# Designing a minibinder for nucleoid-associated protein CH6_2945

Target, CH6_2945 from the Bacteroidota/Chlorobiota group: MKIDLKEAMEMFQKMQAEFEKLKKESETKIFEGQSGAGMVIAKVNGNLEVVSLSISEQALSLGDKSLLEDLIIGAINQAIERAKEESSSLFQKFIGPFASSTGFNFNI

Starting binder: MSIIEQARAFERYVDSVPDDEESIQRALEEMFEKYGDLFEELFESRAPAKEILEFMEIVLETMEKILRKYERYERRRRRRGGGRGRRRR

Co-folded model of the target and the binder:
């Protein structure tokens, strides 16, 4: 397989621009998870850092420490899972040039 | 070896690629093949965005190295032979 240098340079420029855009978006994006029908809400950023935790008065009034801990873990894990789903979107946007060049086809 | 370590290993290998057209073309083809496979593995592993972005950065670094080698090859070729009859303006 022979790759034209001009096409490779154009591909590189597009990939670099897309990378910078995706990196910036990832740094600012917030992902939300919840548990107990919204009694606990957690938010994480793209670096999987928890940036907020909201515990409703209803959750506190249950008076069950173990249940509250489970609700917190559940909310955080859901937020993390949603952040990882964003990874699939980033992957799609970046691999376009590779799929075209290699004849490779990803079913996402 | 992790996906990131494999990507870095290839990036370093590119430092050793000679600045002739055939070697540079082969390196570019190898990059697309190897990194295409690693992209697929990264997707299947459901890697977090941070790891995907790290991989993308390595891909860009490797590609830049190869393209700079080609720019040097082309510049050298033009200076040695390309300017004799064509360069009037």
């Amino acid at each position: 397989m022979k790759i034209d240098l001009k096409e490779a340079m154009e591909m590189f420029q597009k990939m670099q621009a897309e990378f910078e855009k995706l990196k910036k978006e990832s740094e600012t994006k917030i992902f939300e998870g919840q548990s107990g029908a919204g009694m606990v809400i957690a938010k994480v950023n793209g670096n999987l850092e928890v940036v907020s935790l909201s515990i409703s008065e209803q959750a506190l009034s249950l008076g069950d420490k173990s249940l509250l801990e489970d609700l917190i873990i559940g909310a955080i894990n859901q937020a993390i899972e949603r952040a990882k789903e964003e990874s699939s979107s980033l992957f799609q946007k970046f691999i376009g040039p590779f799929a075209s060049s290699t004849g490779f086809n990803f079913n996402i | 070896m992790s996906i990131i370590e494999q990507a870095r290993a290839f990036e370093r290998y590119v430092d050793s690629v000679p600045d002739d057209e055939e070697s540079i073309q082969r390196a570019l083809e190898e990059m697309f093949e190897k990194y295409g496979d690693l992209f697929e593995e990264l997707f299947e592993s459901r890697a977090p965005a941070k790891e995907i972005l790290e991989f993308m950065e390595i891909v860009l670094e490797t590609m830049e190295k190869i393209l700079r080698k080609y720019e040097r090859y082309e510049r050298r070729r033009r200076r040695r032979g390309g300017g004799r009859g064509r360069r009037r303006r």

Every structure and outcome here is a model's prediction, not an experimental result.

## The middle of helix 3 and the flank of helix 2

Mutant 1 carried Leu28→Tyr, Ala49→Leu, Leu60→Tyr and Met63→Gln, which together seemed to hurt predicted binding severely. The starting binder remained the template, the best design so far. Its Leu60 and Met63 had both rested against target Phe12 and Met15, so polar groups may have suited that oily surface poorly. However, the mutant could not be placed reliably on the target.

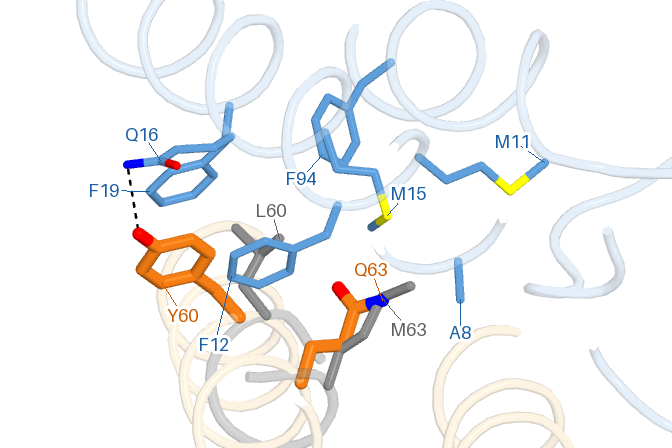
Leu60→Tyr and Met63→Gln near target Phe12, Met15 and Phe19, with old side chains gray, new ones orange and target residues blue. In every panel, a dashed line is a polar contact in that particular model; the text counts only contacts that most of the models share.

From what the model said, Gly36→Val and Glu40→Arg in mutant 2 likely had no effect on binding, and neither was kept. Val36 met target Phe104 and Phe106, where glycine had only grazed Phe106, and Arg40 reached target Ile108. Extra contact with the target's tail evidently did not guarantee a gain.

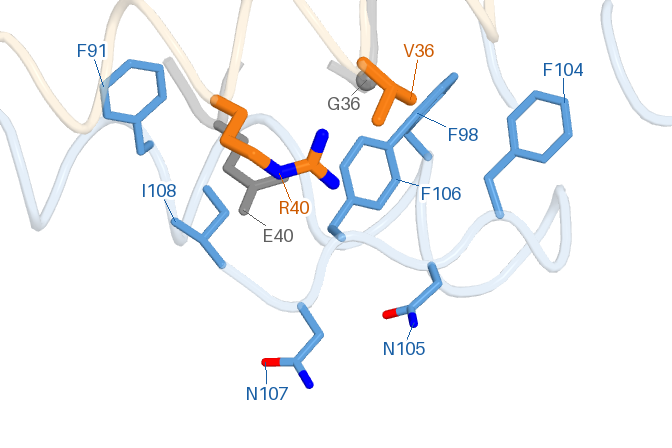
Gly36→Val and Glu40→Arg near target Phe104, Phe106 and Ile108.

Mutant 3, with Glu40→Arg, Ile52→Val, Phe55→His and Arg88→Ser, was expected to bind more avidly and became the template. Position 52 traded target Ser87 for Phe91, a more natural partner for a hydrocarbon side chain. Arg40 lay against target Phe106, and binder Leu42 gained Phe91. Positions 55 and 88 made no lasting contact before or after, and no single swap could be credited.

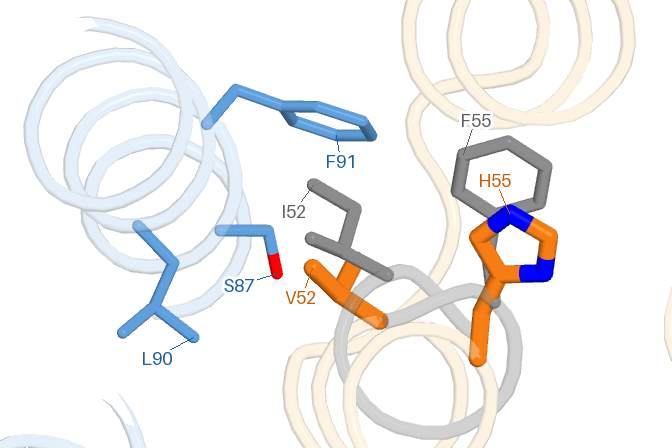
Ile52→Val and Phe55→His near target Ser87, Leu90 and Phe91.

Mutant 4 combined Leu42→Phe, Ala47→Gly, Leu60→Lys and Tyr70→Phe. The predicted consequence was greatly weakened binding, and the template stood. No trustworthy binding arrangement emerged. Lys60 was a plausible culprit, since it put a charge where leucine had nestled among target Phe12, Met15, Gln16 and Phe19.

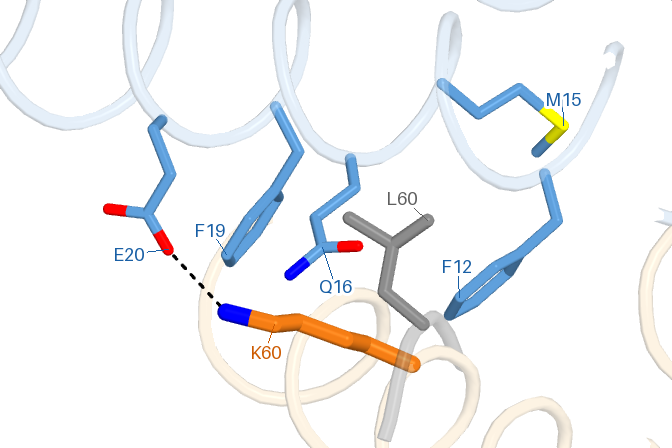
Leu60→Lys near target Phe12, Met15, Gln16 and Phe19.

## Facing the target's N-terminal region

Put simply, Leu28→Lys and Leu67→Val left mutant 5 predicted to stick about as before, so they were set aside. Lys28 only brushed target Ile3, whereas leucine had contacted Ile3 and Ala8. Val67 kept target Met9 and exchanged Phe12 for Ala8, suggesting that a smaller hydrophobic residue could serve there.

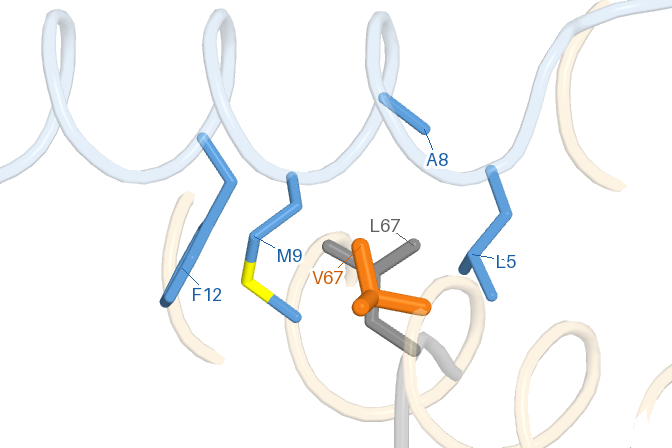
Leu67→Val near target Ala8, Met9 and Phe12.

Phe32→Ile and Ala49→Ser, in mutant 6, appeared very damaging to modelled binding and were dropped. Binder Phe32 had bridged target Ile3, Met11, Phe98 and Phe104, but isoleucine held only Phe104, perhaps for want of the ring's broad face. Position 49 lost its backbone hydrogen bonds to target Gly46 and Ser87. The binder also shifted, breaking its Arg46 salt bridge to target Glu81.

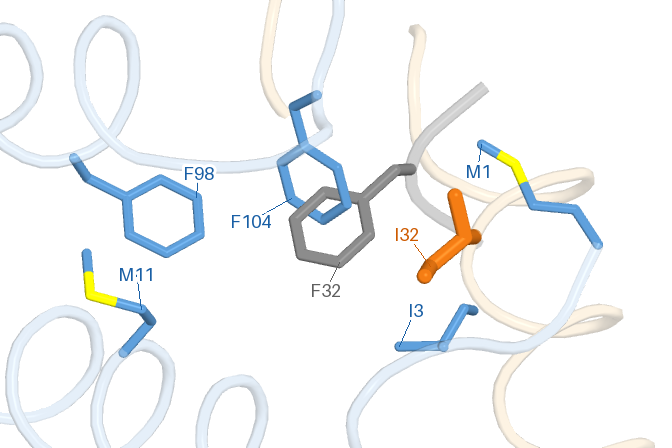
Phe32→Ile near target Ile3, Met11, Phe98 and Phe104.

According to the model, Glu29→Gln and Leu60→His in mutant 7 likely diminished binding greatly, leaving the template unchanged. Gln29 let go of target Met1 and Lys2. His60 hydrogen-bonded to target Gln16 but gave up Phe12, Met15 and Phe19. The polar bond probably could not repay the lost hydrophobic burial.

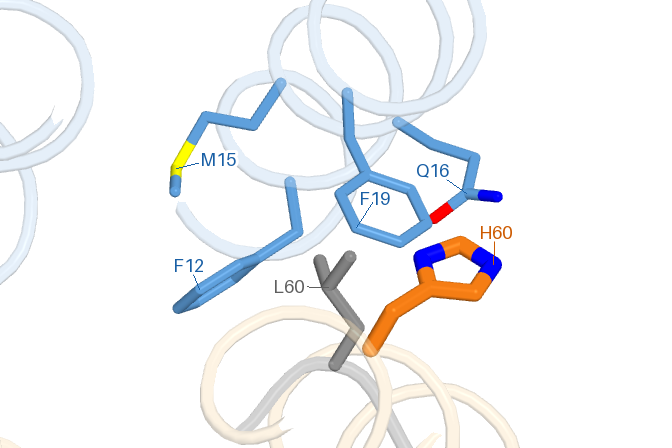
Leu60→His near target Phe12, Met15, Gln16 and Phe19.

## Along helix 2 and across to helix 3

With Gly36→Phe and Glu57→Phe, mutant 8 was expected to bind about as avidly as the template and was not adopted. Phe36 filled space beside target Phe91, Phe104 and Phe106, while Phe57 simply retained glutamate's contact with target Phe19. Losses elsewhere, including binder Leu42 against target Phe91, may have offset the added packing.

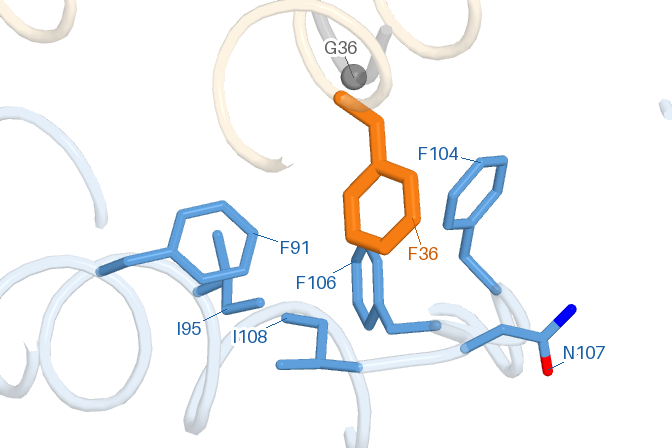
Gly36→Phe near target Phe91, Phe104 and Phe106.

Mutant 9 introduced Gln25→Glu and Lys50→Gln. The computed consequence was preserved binding, and the template stayed. Glu25 still touched target Ile3 but lost the hydrogen bond to its backbone, which therefore looked dispensable. Gln50 leaned on target Asn47 as lysine had.

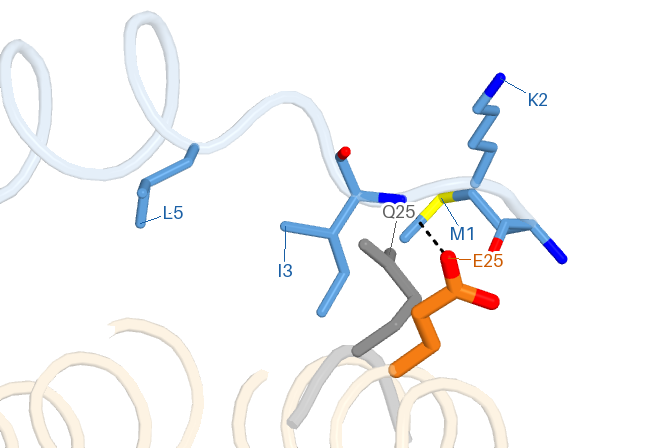
Gln25→Glu near target Lys2 and Ile3.

In short, Phe39→Gly and Lys50→Ser were predicted to make mutant 10 stick more tightly, and it became the template. Glycine surrendered packing against target Phe91, Phe94 and Phe106, but binder Phe43 gained target Ser89 and Gln92. Position 50 went from simple contact to a backbone hydrogen bond with target Asn47. Removing a ring may have let the helices settle differently, though neither swap was tested alone.

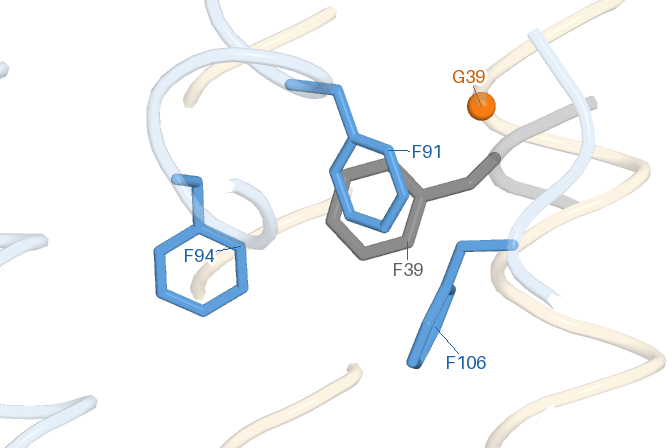
Phe39→Gly near target Phe91, Phe94 and Phe106.

## The two ends of helix 3

Mutant 11 brought Arg40→Met, Ala49→Leu, Glu64→Tyr and Tyr70→Thr, which seemed to harm predicted binding badly and were discarded. Leu49 added target Ser26 and Ser87 to alanine's Gly46 contact, Met40 moved from target Ile108 to Phe106, and position 64 kept target Phe12. The clearest loss was at Thr70, which retained target Leu5 but lacked tyrosine's contact with Asp4 and hydrogen bond to the Ile3 backbone.

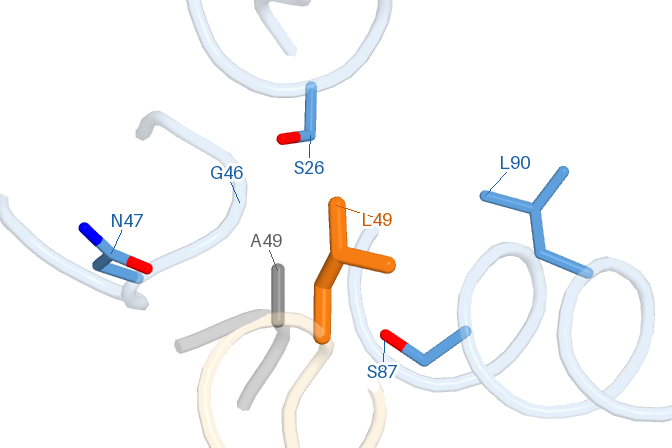
Ala49→Leu near target Ser26, Gly46 and Ser87.

The model indicated that Arg40→Leu, His55→Ile, Met63→Ile and Leu67→Asp in mutant 12 likely reduced binding sharply, so the template held. The binder shifted, Leu40 traded target Ile108 for Phe106, and position 55 left target Phe91, which it had reached in the template. Ile63 lost target Met11 and Met15, while Asp67 lost target Ala8 and Phe12. Unlike the earlier valine, aspartate brought a charge to this nonpolar patch, a probable cost.

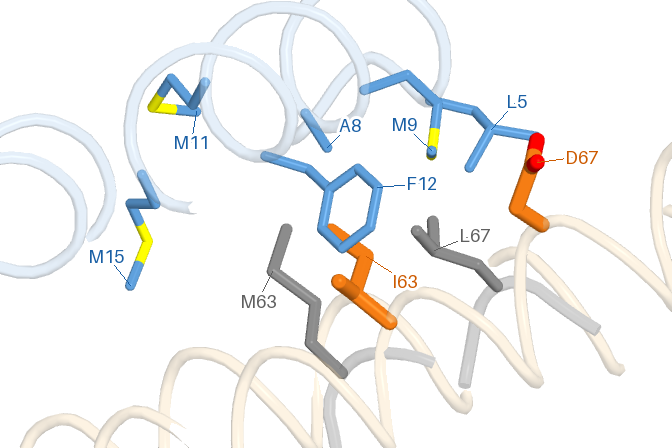
Met63→Ile and Leu67→Asp near target Ala8, Met11, Phe12 and Met15.

Mutant 13, bearing Leu28→Ser, Tyr35→His, Gly39→Ser and Ala49→Leu, was expected to bind less avidly and was not kept. Ser28 and Ser39 picked up target Phe106 and Phe91 respectively, His35 lost a faint touch on Phe91, and Leu49 again reached target Ser26 and Ser87. The decline may instead have reflected binder Gln25 and Phe32 releasing target Ile3 and Met11.

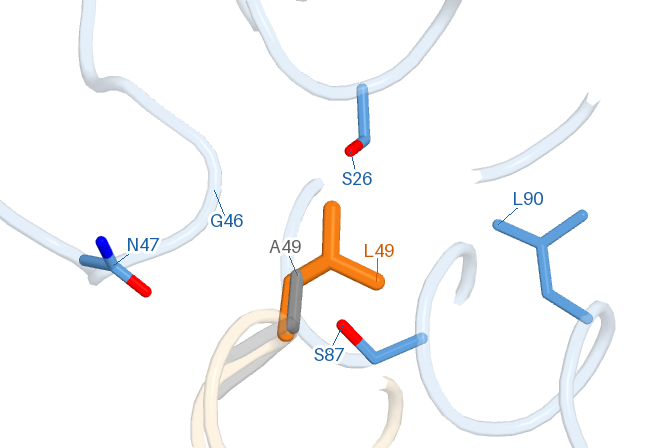
Ala49→Leu beside target Ser26, Gly46 and Ser87.

## Around target Phe91

Mutant 14 paired Gly39→Lys with Phe43→Tyr. The predicted result was weakened binding, and both were rejected. Lys39 reached target Ile95, and Tyr43 moved from target Ser88 and Ser89 toward Phe91, Ile95 and Gly96. These contacts came with a displaced binder and loss of the salt bridge to target Glu81, apparently a poor trade.

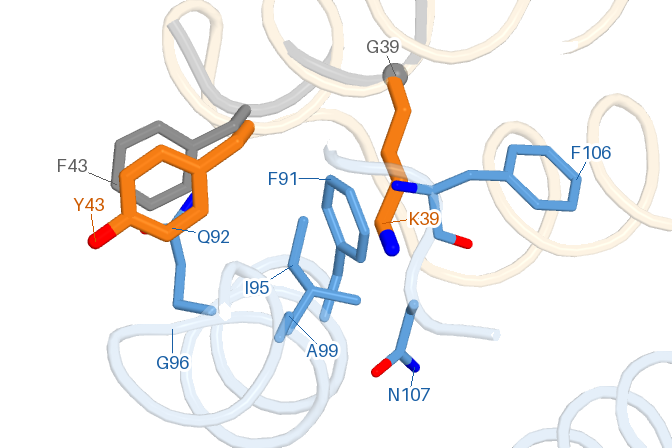
Phe43→Tyr and Gly39→Lys near target Phe91, Gln92 and Ile95, with the old binder laid onto the new pose.

Simply put, Tyr35→Trp and Ala47→His left mutant 15 predicted to stick less tightly, and the template remained. Trp35 reached target Met15 and Phe106, while His47, like alanine, merely skimmed the target near Ser87. Binder Met63 lost Met15 and His55 lost Phe91, so the larger ring may have disturbed existing packing.

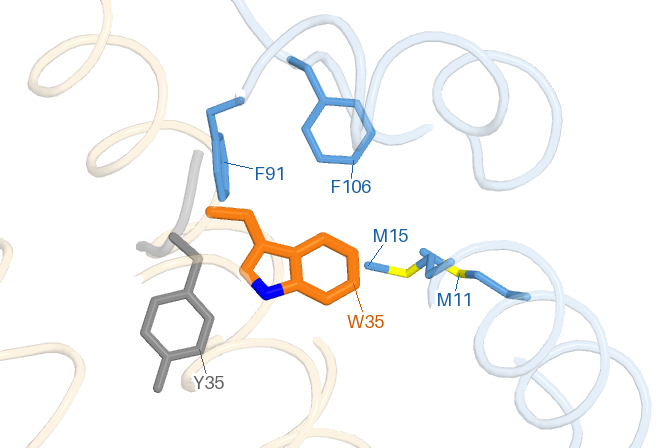
Tyr35→Trp near target Met15, Phe91 and Phe106.

Gly39→Trp and Pro48→Leu in mutant 16 seemed to hurt computed binding and were not carried forward. Trp39 covered target Phe91, Phe94 and Ile95, but binder Phe43 lost target Ser89 and Gln92, reversing its gains in mutant 10. The new leucine also lost proline's contact with target Leu48. Bulk at position 39 again appeared unhelpful.

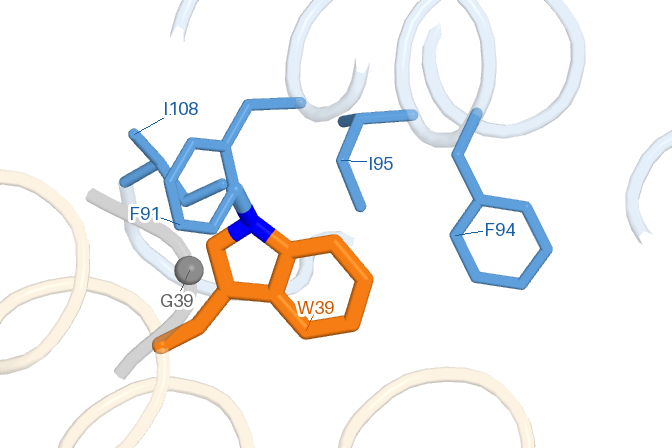
Gly39→Trp near target Phe91, Phe94 and Ile95.

## Helix 3 and the loop before it

By the model's account, Leu53→Ile and Leu60→Arg in mutant 17 likely diminished binding drastically, and the template was retained. Ile53 preserved contacts with target Phe19 and Lys23, but Arg60 lost target Met15, Phe19 and Phe94, and the binder shifted. Despite a new salt bridge from binder Glu57 to target Lys23, the site again seemed to reject a polar replacement for Leu60.

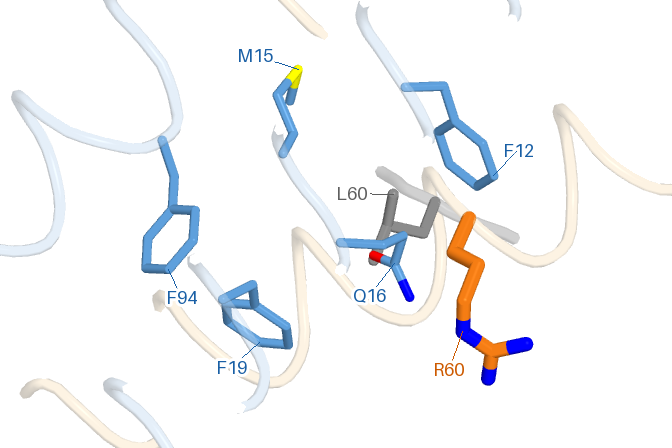
Leu60→Arg near target Phe12, Met15, Phe19 and Phe94.

Mutant 18, with Ala47→Gly and Ala49→Met, was expected to bind more avidly and became the template. Both positions formed backbone hydrogen bonds to target Ser87. Met49 kept Gly46 and reached target Ser26, Phe31, Glu86 and Leu90, the last three beyond what leucine had touched. Its long, unbranched chain plausibly fitted better, although flexible Gly47 may have contributed.

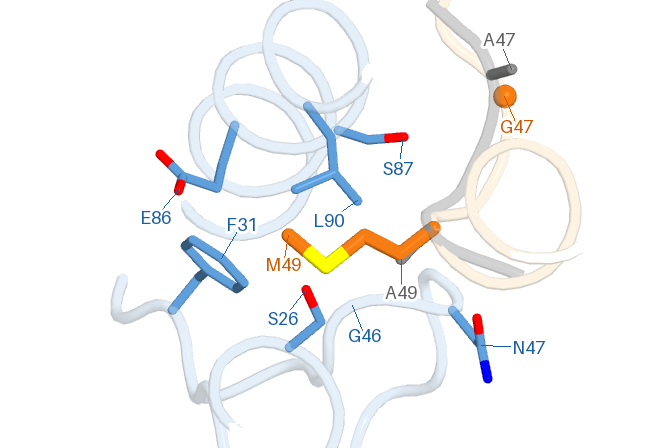
Ala49→Met and Ala47→Gly near target Ser26, Phe31, Ser87 and Leu90.

## What the target wants

Mutant 18 was the best overall, predicted to bind far better than the start, with a confidently modelled interface. It carried the swaps from mutants 3, 10 and 18.

Final binder: MSIIEQARAFERYVDSVPDDEESIQRALEEMFEKYGDLGRELFESRGPMSEVLEHMEIVLETMEKILRKYERYERRRRRRGGGRGRRSR

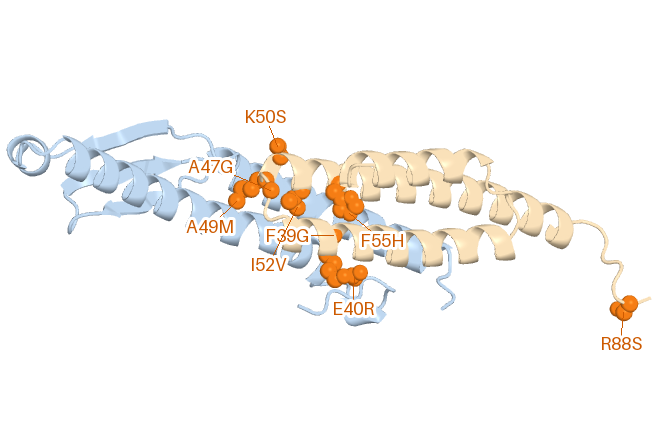
The whole final complex, with the target pale blue, the binder pale orange and side chains that differ from the start as orange spheres.

The predictions favored a hydrophobic stripe along binder helix 3: Val52, Leu53 and Met56 across target Phe19, Leu90 and Phe91, then Leu60, Met63 and Leu67 around target Phe12. Beside it, they favored aromatic binder residues at 32, 43 and 70, and Arg46 paired with target Glu81. Near target Gly46, Asn47 and Ser87, the preferred combination was Gly47, Met49 and Ser50, joining backbone hydrogen bonds to a long, flexible side chain.

The predictions argued against polar or charged residues at binder position 60, a charge at 67, leucine or serine at 49, and refilling the space left by Gly39, while added bulk at 36 brought no evident benefit. Because swaps always came in groups, these preferences remained inferences, but the model repeatedly favored preserving the hydrophobic core over simply adding contacts.